# Designing a minibinder for universal stress protein

The target is universal stress protein.

Target sequence: MYRHILIATDGSFLASRGVAHGVQLAKALNAKVTLLTVSERFHAFSLEAEQLEETASSFKEHVAKEASKTLEEAAKVAADAGVEASPIHREDDEPYQAIVRTAEGRGCDLIVMASHGRGGVSAMFLGSETLKVLSHSKLPVLVVR

Starting binder: MKTKEEKIEEQKKSYEQALKELKEKDLPFLSFRYEAADGTEGEVIFPIKEGVENAKELFEAIVKLI

The two are predicted to dock like this:
């Protein structure tokens, strides 16, 4: 039944463990993987037009570099295991929406994600985005702690 | 020290207990936790409104990682 797993990652240490584990699970299931990373949108309301353009461009370049690095590292893990993976970068201020919508839009049947993101320090607690995915997902969710 | 076979049997009993509690307590999710051979700790959560028919298949794949 499980044929297409979404693995969400923000590039954190725990998320990287989630990628490695999710890839091994995909291998055991003979499933393909979508690797998703979600970036926040740029917001600036008080900058002058010239400063806004420069700042927005620098932010977008940084976001693109970080997303590319995160996805390349995850894709290497999948490739080393012989697992087919498709990397996707989304921009959304509500990462859980991007996760749920991408899983649905690509026909995924399982979501894999870490218990917390970059700001979390304890496996005992679920981060806010993980709780939101659990609350909104119609799919099973594997949380890596 | 537990053998691999003992760990798998314990995980099967834990999964069966989770199914029993789901039915007896009318829980909104089926969930179970595990520890993979590489030390990774996972927890699977199935929302039962959409059905849990495929939980066994996922559980059996996870057993391969224990």
């Amino acid at each position: 039944m499980y044929r297409h797993i979404l693995i969400a990652t923000d590039g954190s240490f725990l998320a990287s463990r989630g990628v490695a584990h999710g890839v091994q699970l995909a291998k055991a299931l003979n499933a393909k993987v979508t690797l998703l990373t979600v970036s926040e949108r740029f917001h600036a309301f008080s900058l002058e037009a010239e400063q806004l353009e420069e700042t927005a461009s620098s932010f977008k370049e940084h976001v693109a570099k970080e997303a590319s690095k995160t996805l390349e590292e995850a894709a290497k893990v999948a490739a080393d295991a012989g697992v087919e993976a498709s990397p996707i970068h989304r921009e959304d201020d509500e990462p859980y929406q991007a996760i749920v919508r991408t899983a649905e839009g690509r026909g995924c049947d399982l979501i894999v994600m870490a218990s917390h993101g970059r700001g979390g320090v304890s496996a005992m607690f679920l981060g806010s985005e993980t709780l939101k995915v659990l609350s909104h997902s119609k799919l099973p969710v594997l949380v890596v702690r | 020290m537990k053998t691999k076979e003992e760990k798998i049997e314990e995980q099967k009993k834990s999964y069966e207990q989770a199914l029993k509690e789901l039915k007896e307590k009318d829980l909104p999710f089926l969930s179970f936790r595990y520890e993979a051979a590489d030390g990774t700790e996972g927890e699977v959560i199935f929302p039962i409104k959409e059905g849990v028919e495929n939980a066994k298949e996922l559980f059996e794949a996870i057993v391969k990682l224990i």

All structures and binding effects described here are computed predictions, and nothing has been measured.

## The binder's second helix and second strand

Q: Binder I62, in the second helix, only grazes target L25. What does the replacement I62L do?

A: The candidate scores below the parent sequence, meaning the best design so far, which stays in place until a candidate beats it. L62 sits more fully against target L25, but binder N54 loses contact with target M1. Leucine's different branching may shift the helix.

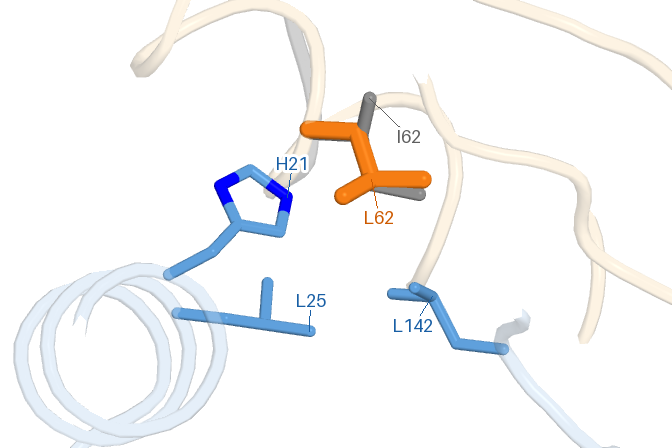
I62L, with the old side chain in gray, the new one in orange, and target H21, L25 and L142 in blue. These views use one predicted model apiece and draw its polar contacts as dashes; the text follows the consensus of the predictions, so the two can differ.

Q: In the second strand, binder I45 rests on target L134 and shares a backbone hydrogen bond with target V141. How does I45F fare?

A: It scores about level with the parent sequence and is not kept. The ring retains both contacts and reaches target V143, while binder N54 loses target M1. The gain and loss may cancel.

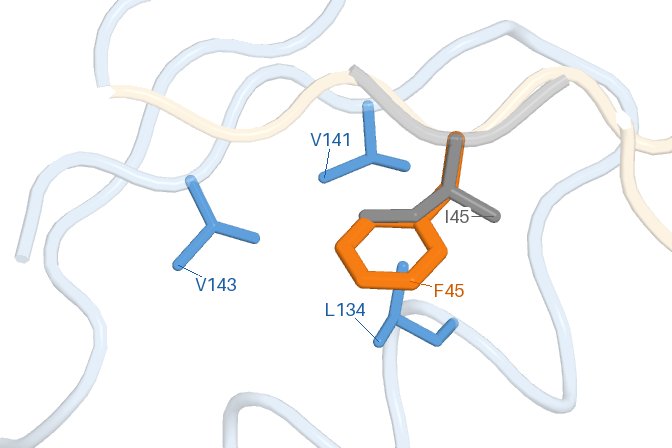
I45F beside target L134, V141 and V143.

Q: Binder A61, in the second helix, lies against target L29. What happens with A61L?

A: The candidate is predicted to bind much more weakly. L61 still meets target L29, but binder N54, L58 and L65 lose their packing against target Y2, L25 and H21, respectively. The larger side chain probably props the helix away from the surface.

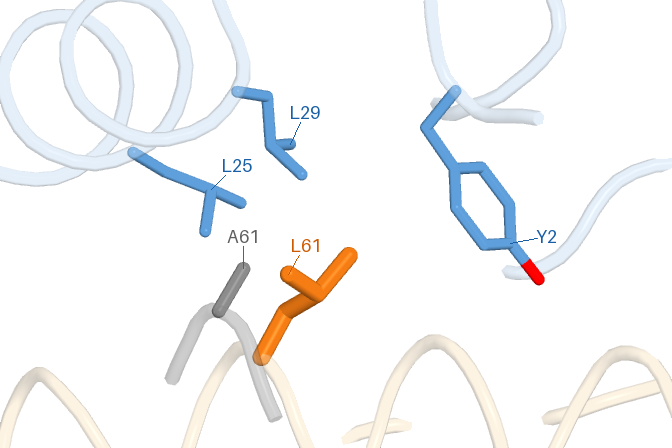
A61L with target Y2, L25 and L29.

Q: Binder V44, in the second strand, contacts target L142. What is the effect of V44R?

A: This is a far poorer predicted binder, and it cannot be placed reliably on the target. A long, charged side chain likely fits badly against this nonpolar patch.

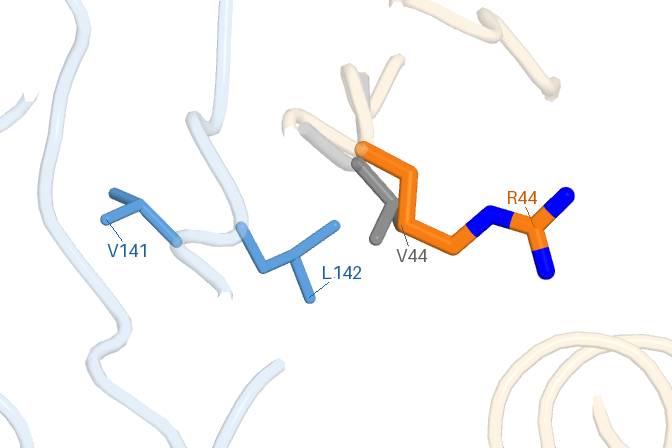
V44R near target V141 and L142.

Q: Binder A55, in the second helix, brushes target Y2. How does A55I compare?

A: It scores far below the parent sequence. I55 still makes only light contact. The backbone hydrogen bond to target Y2 passes from binder N54 to E53, and binder V52 meets target P140, suggesting that the added bulk displaces the start of the helix.

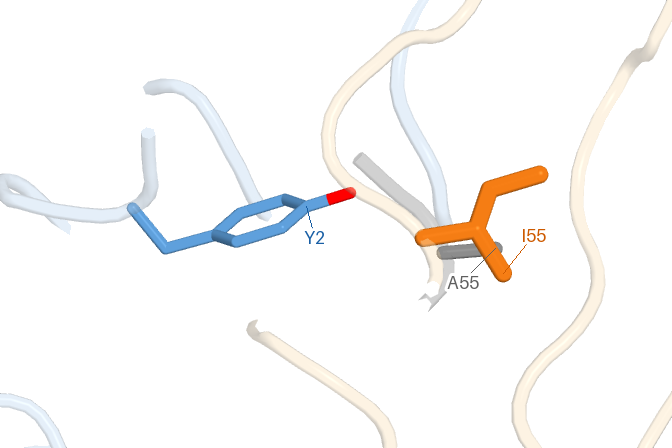
A55I next to target Y2.

Q: Binder I45 meets target L134 with its side chain and target V141 with its backbone. What follows from I45S?

A: Predicted binding is essentially unchanged, and isoleucine stays. Serine gives up target L134 but keeps the backbone bond, while binder Y34 gains contact with target L142. Strand pairing may matter more here than the side chain does.

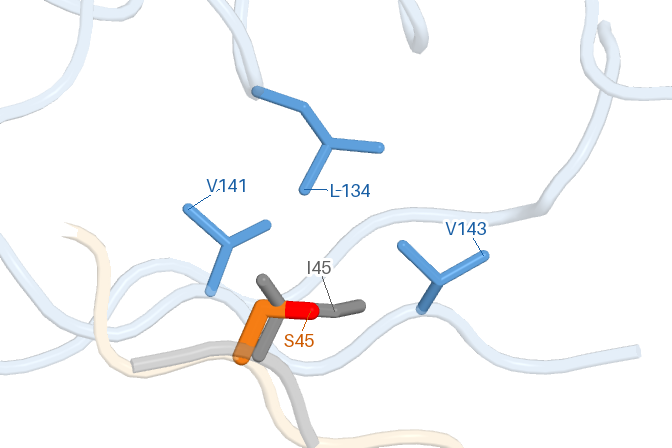
I45S with target L134, V141 and V143.

Q: What does V44S do at the binder strand position that leans on target L142?

A: The candidate is greatly inferior by the score, and its position on the target is uncertain. Since small serine and large arginine both fare badly, the likely common cause is the loss of valine's nonpolar fit.

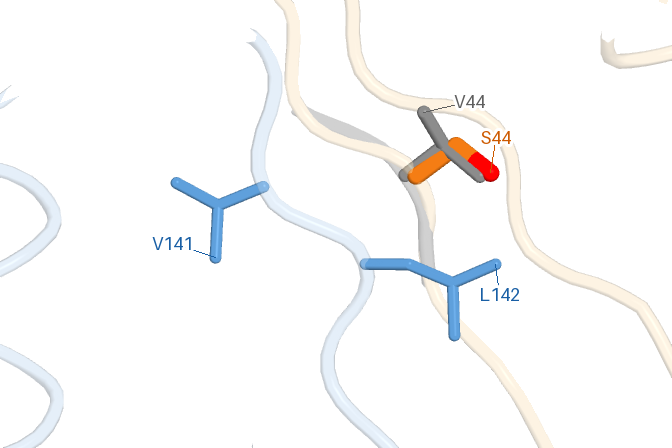
V44S beside target V141 and L142.

## The second strand and nearby loops

Q: Binder G42, in the second strand, makes faint contact with target L142 and V143. What comes of G42N?

A: The candidate is predicted to bind more tightly and becomes the parent sequence. N42 settles against target H21 and L142. Binder Y34 also reaches target L142, binder D38 hydrogen-bonds to target H21, and binder G39 forms a backbone hydrogen bond with target R17. Binder T40 and E50 lose target H21 and K138, respectively. Asparagine appears to fill space that glycine leaves empty, with a polar end that suits the neighboring histidine.

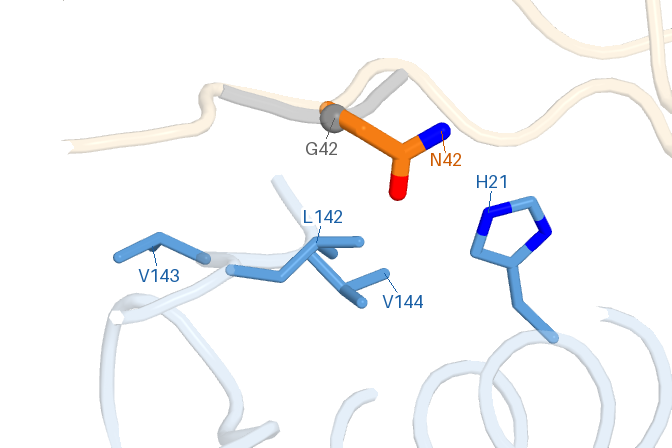
G42N among target H21, L142, V143 and V144.

Q: With N42 in place, binder I45 still touches target L134 and pairs with target V141. What does I45F do in this setting?

A: It scores far below the parent sequence. As before, the ring adds target V143. Binder F29 gains target L134, and at target K138 binder E50 makes contact while I48 loses it. These shifts do not clearly explain the drop, but a replacement that is neutral in one sequence can evidently be costly in another.

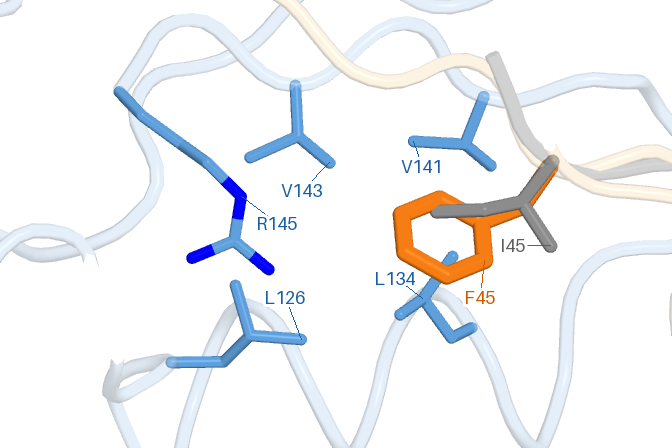
I45F with target L126, L134, V141, V143 and R145.

Q: Binder F29 sits in a loop and has no consistent contact with the target. How does F29R fare?

A: It is a better predicted binder, so the parent sequence now carries G42N/F29R. R29 only skims target L134, and binder P47 gains contact with target S137. Arginine may suit an exposed loop better than phenylalanine does, though the contacts offer little explanation.

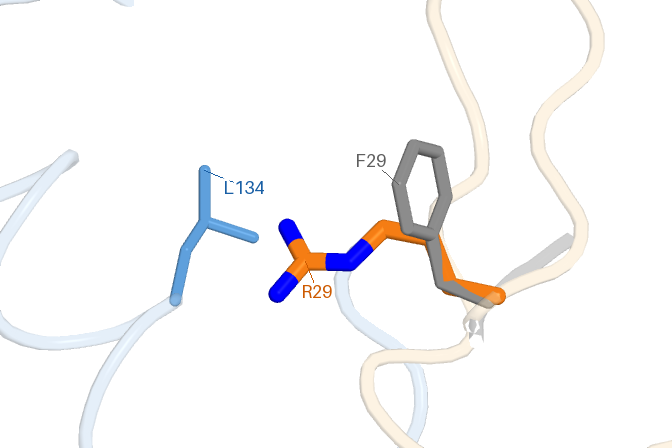
F29R near target L134.

## Side chains along the helix and strand

Q: Binder I62, in the second helix, remains at the fringe of target L25. What does I62M bring?

A: The candidate is predicted to bind more weakly. Methionine touches target L25 just as lightly, so the contacts do not account for the result. Together with I62L, it suggests that isoleucine's shape helps seat the helix.

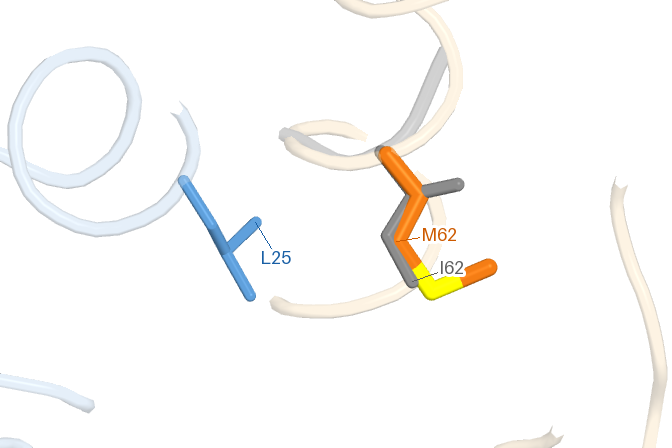
I62M beside target L25.

Q: At the end of the second strand, binder F46 lies against target P140. What happens with F46H?

A: It is inferior by the score. H46 keeps that contact, while binder Y34 loses target L142. A smaller, more polar ring is probably a poorer partner for proline's nonpolar face.

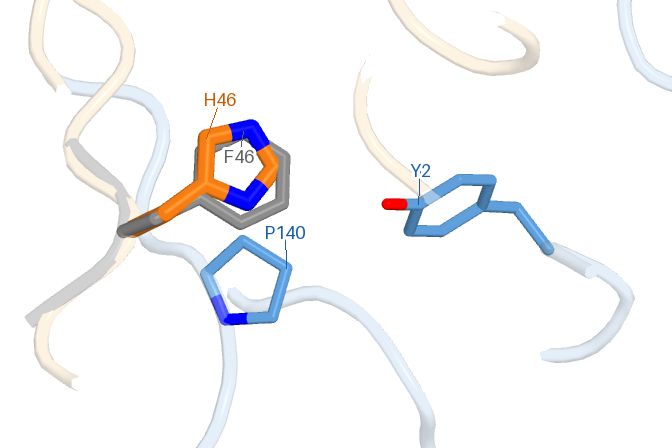
F46H with target Y2 and P140.

Q: Binder E41, in the second strand, pairs backbone to backbone with target R145. What is the effect of E41D?

A: The candidate scores about the same, and the parent sequence keeps E41. The hydrogen bond persists, plausibly because it does not depend on side-chain length.

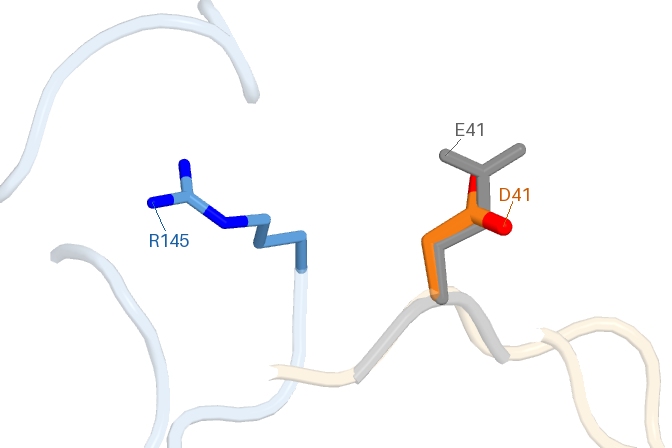
E41D next to target R145.

Q: Binder L58, in the second helix, nestles among target Y2, L25 and L110. How does L58W compare?

A: It is a much poorer predicted binder, with no dependable bound arrangement. Tryptophan is probably too large for the hydrophobic pocket that leucine occupies.

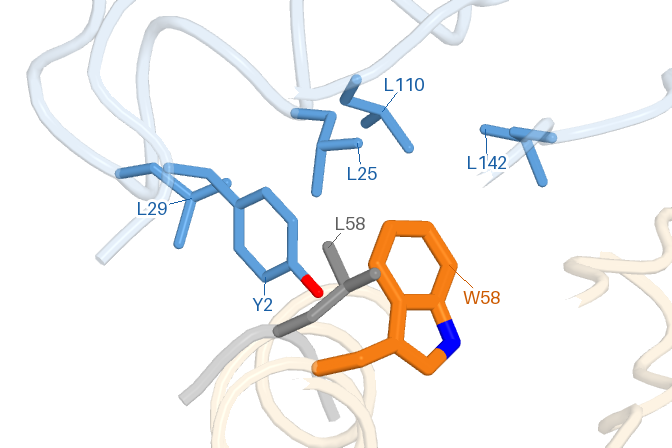
L58W with target Y2, L25, L29, L110 and L142.

## Around target H21 and P140

Q: Binder D38, in the loop before the second strand, hydrogen-bonds to target H21. What does D38L do?

A: It scores below the parent sequence. L38 contacts target A20 and H21 and forms a backbone hydrogen bond with target R17, while binder G39 loses its own. Binder N42 trades packing for a hydrogen bond at target H21 and reaches target V144, and binder Y34 loses target L142. The new contacts seemingly do not make up for the network around aspartate.

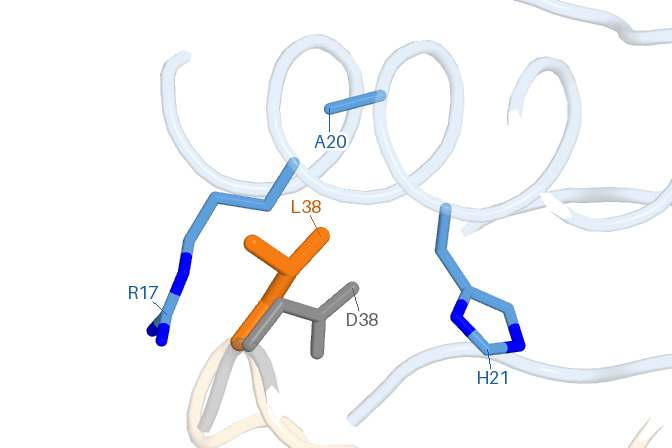
D38L beside target R17, A20 and H21.

Q: Binder L65, late in the second helix, rests on target H21, Q24 and L25. What follows from L65I?

A: The candidate is predicted to bind more weakly. I65 keeps the same partners, but binder D38 swaps its hydrogen bond to target H21 for a salt bridge with target R17. Binder N42 gains a hydrogen bond to target H21 and contact with target V144, while binder Y34 and G39 lose target L142 and R17, respectively. Branching closer to the backbone may disturb the arrangement around the histidine.

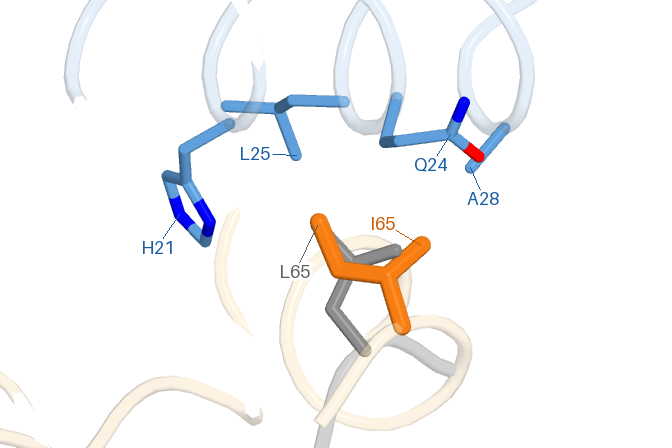
L65I with target H21, Q24, L25 and A28.

Q: Binder F46 presents its ring to target P140 from the second strand. How does F46L fare?

A: It is a poorer predicted binder. L46 still touches target P140, and binder E57 gains a salt bridge with target R3, but binder P47 and I48 lose target S137 and K138, respectively. As histidine also falls short, the site seems to prefer a side chain that is both aromatic and nonpolar.

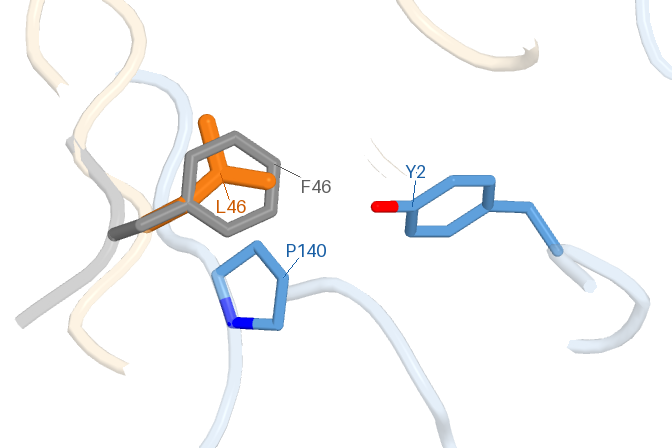
F46L near target Y2 and P140.

## The whole interface

The best design carries G42N/F29R. It scores far above the starting binder, and its interface is predicted with confidence.

Final binder: MKTKEEKIEEQKKSYEQALKELKEKDLPRLSFRYEAADGTENEVIFPIKEGVENAKELFEAIVKLI

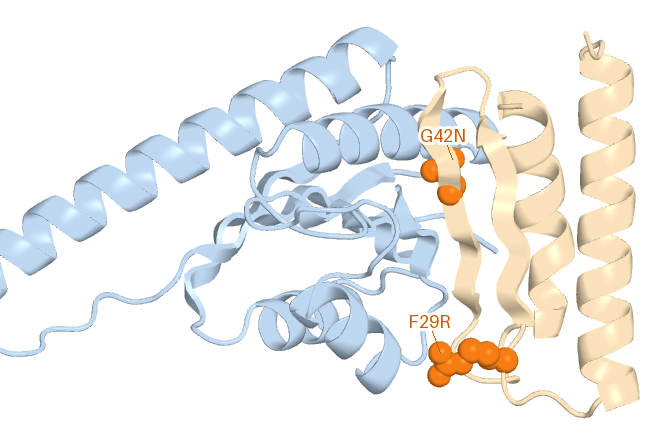
The final complex, with the target in pale blue, the binder in pale orange and the side chains changed by G42N/F29R as orange spheres.

The predictions favor a binder strand whose positions 41, 43 and 45 pair with the backbone of target R145, V143 and V141, with binder E43 adding a salt bridge to target R145. The side chains in between are selective: asparagine is preferred to glycine at 42, against target H21 and L142; compact, nonpolar valine suits 44, against target L142; and phenylalanine suits 46, against target P140.

On the binder's helix, they favor L58 in the pocket formed by target Y2, L25 and L110, small alanines at 55 and 61, isoleucine at 62 and leucine at 65. In its loops, they favor a hydrogen-bonding aspartate at 38 and arginine over phenylalanine at 29.

The largest predicted penalties, and so the changes to avoid, come from extra bulk at binder positions 55, 58 and 61, polar or charged side chains at 44, and phenylalanine at 45 once N42 is present.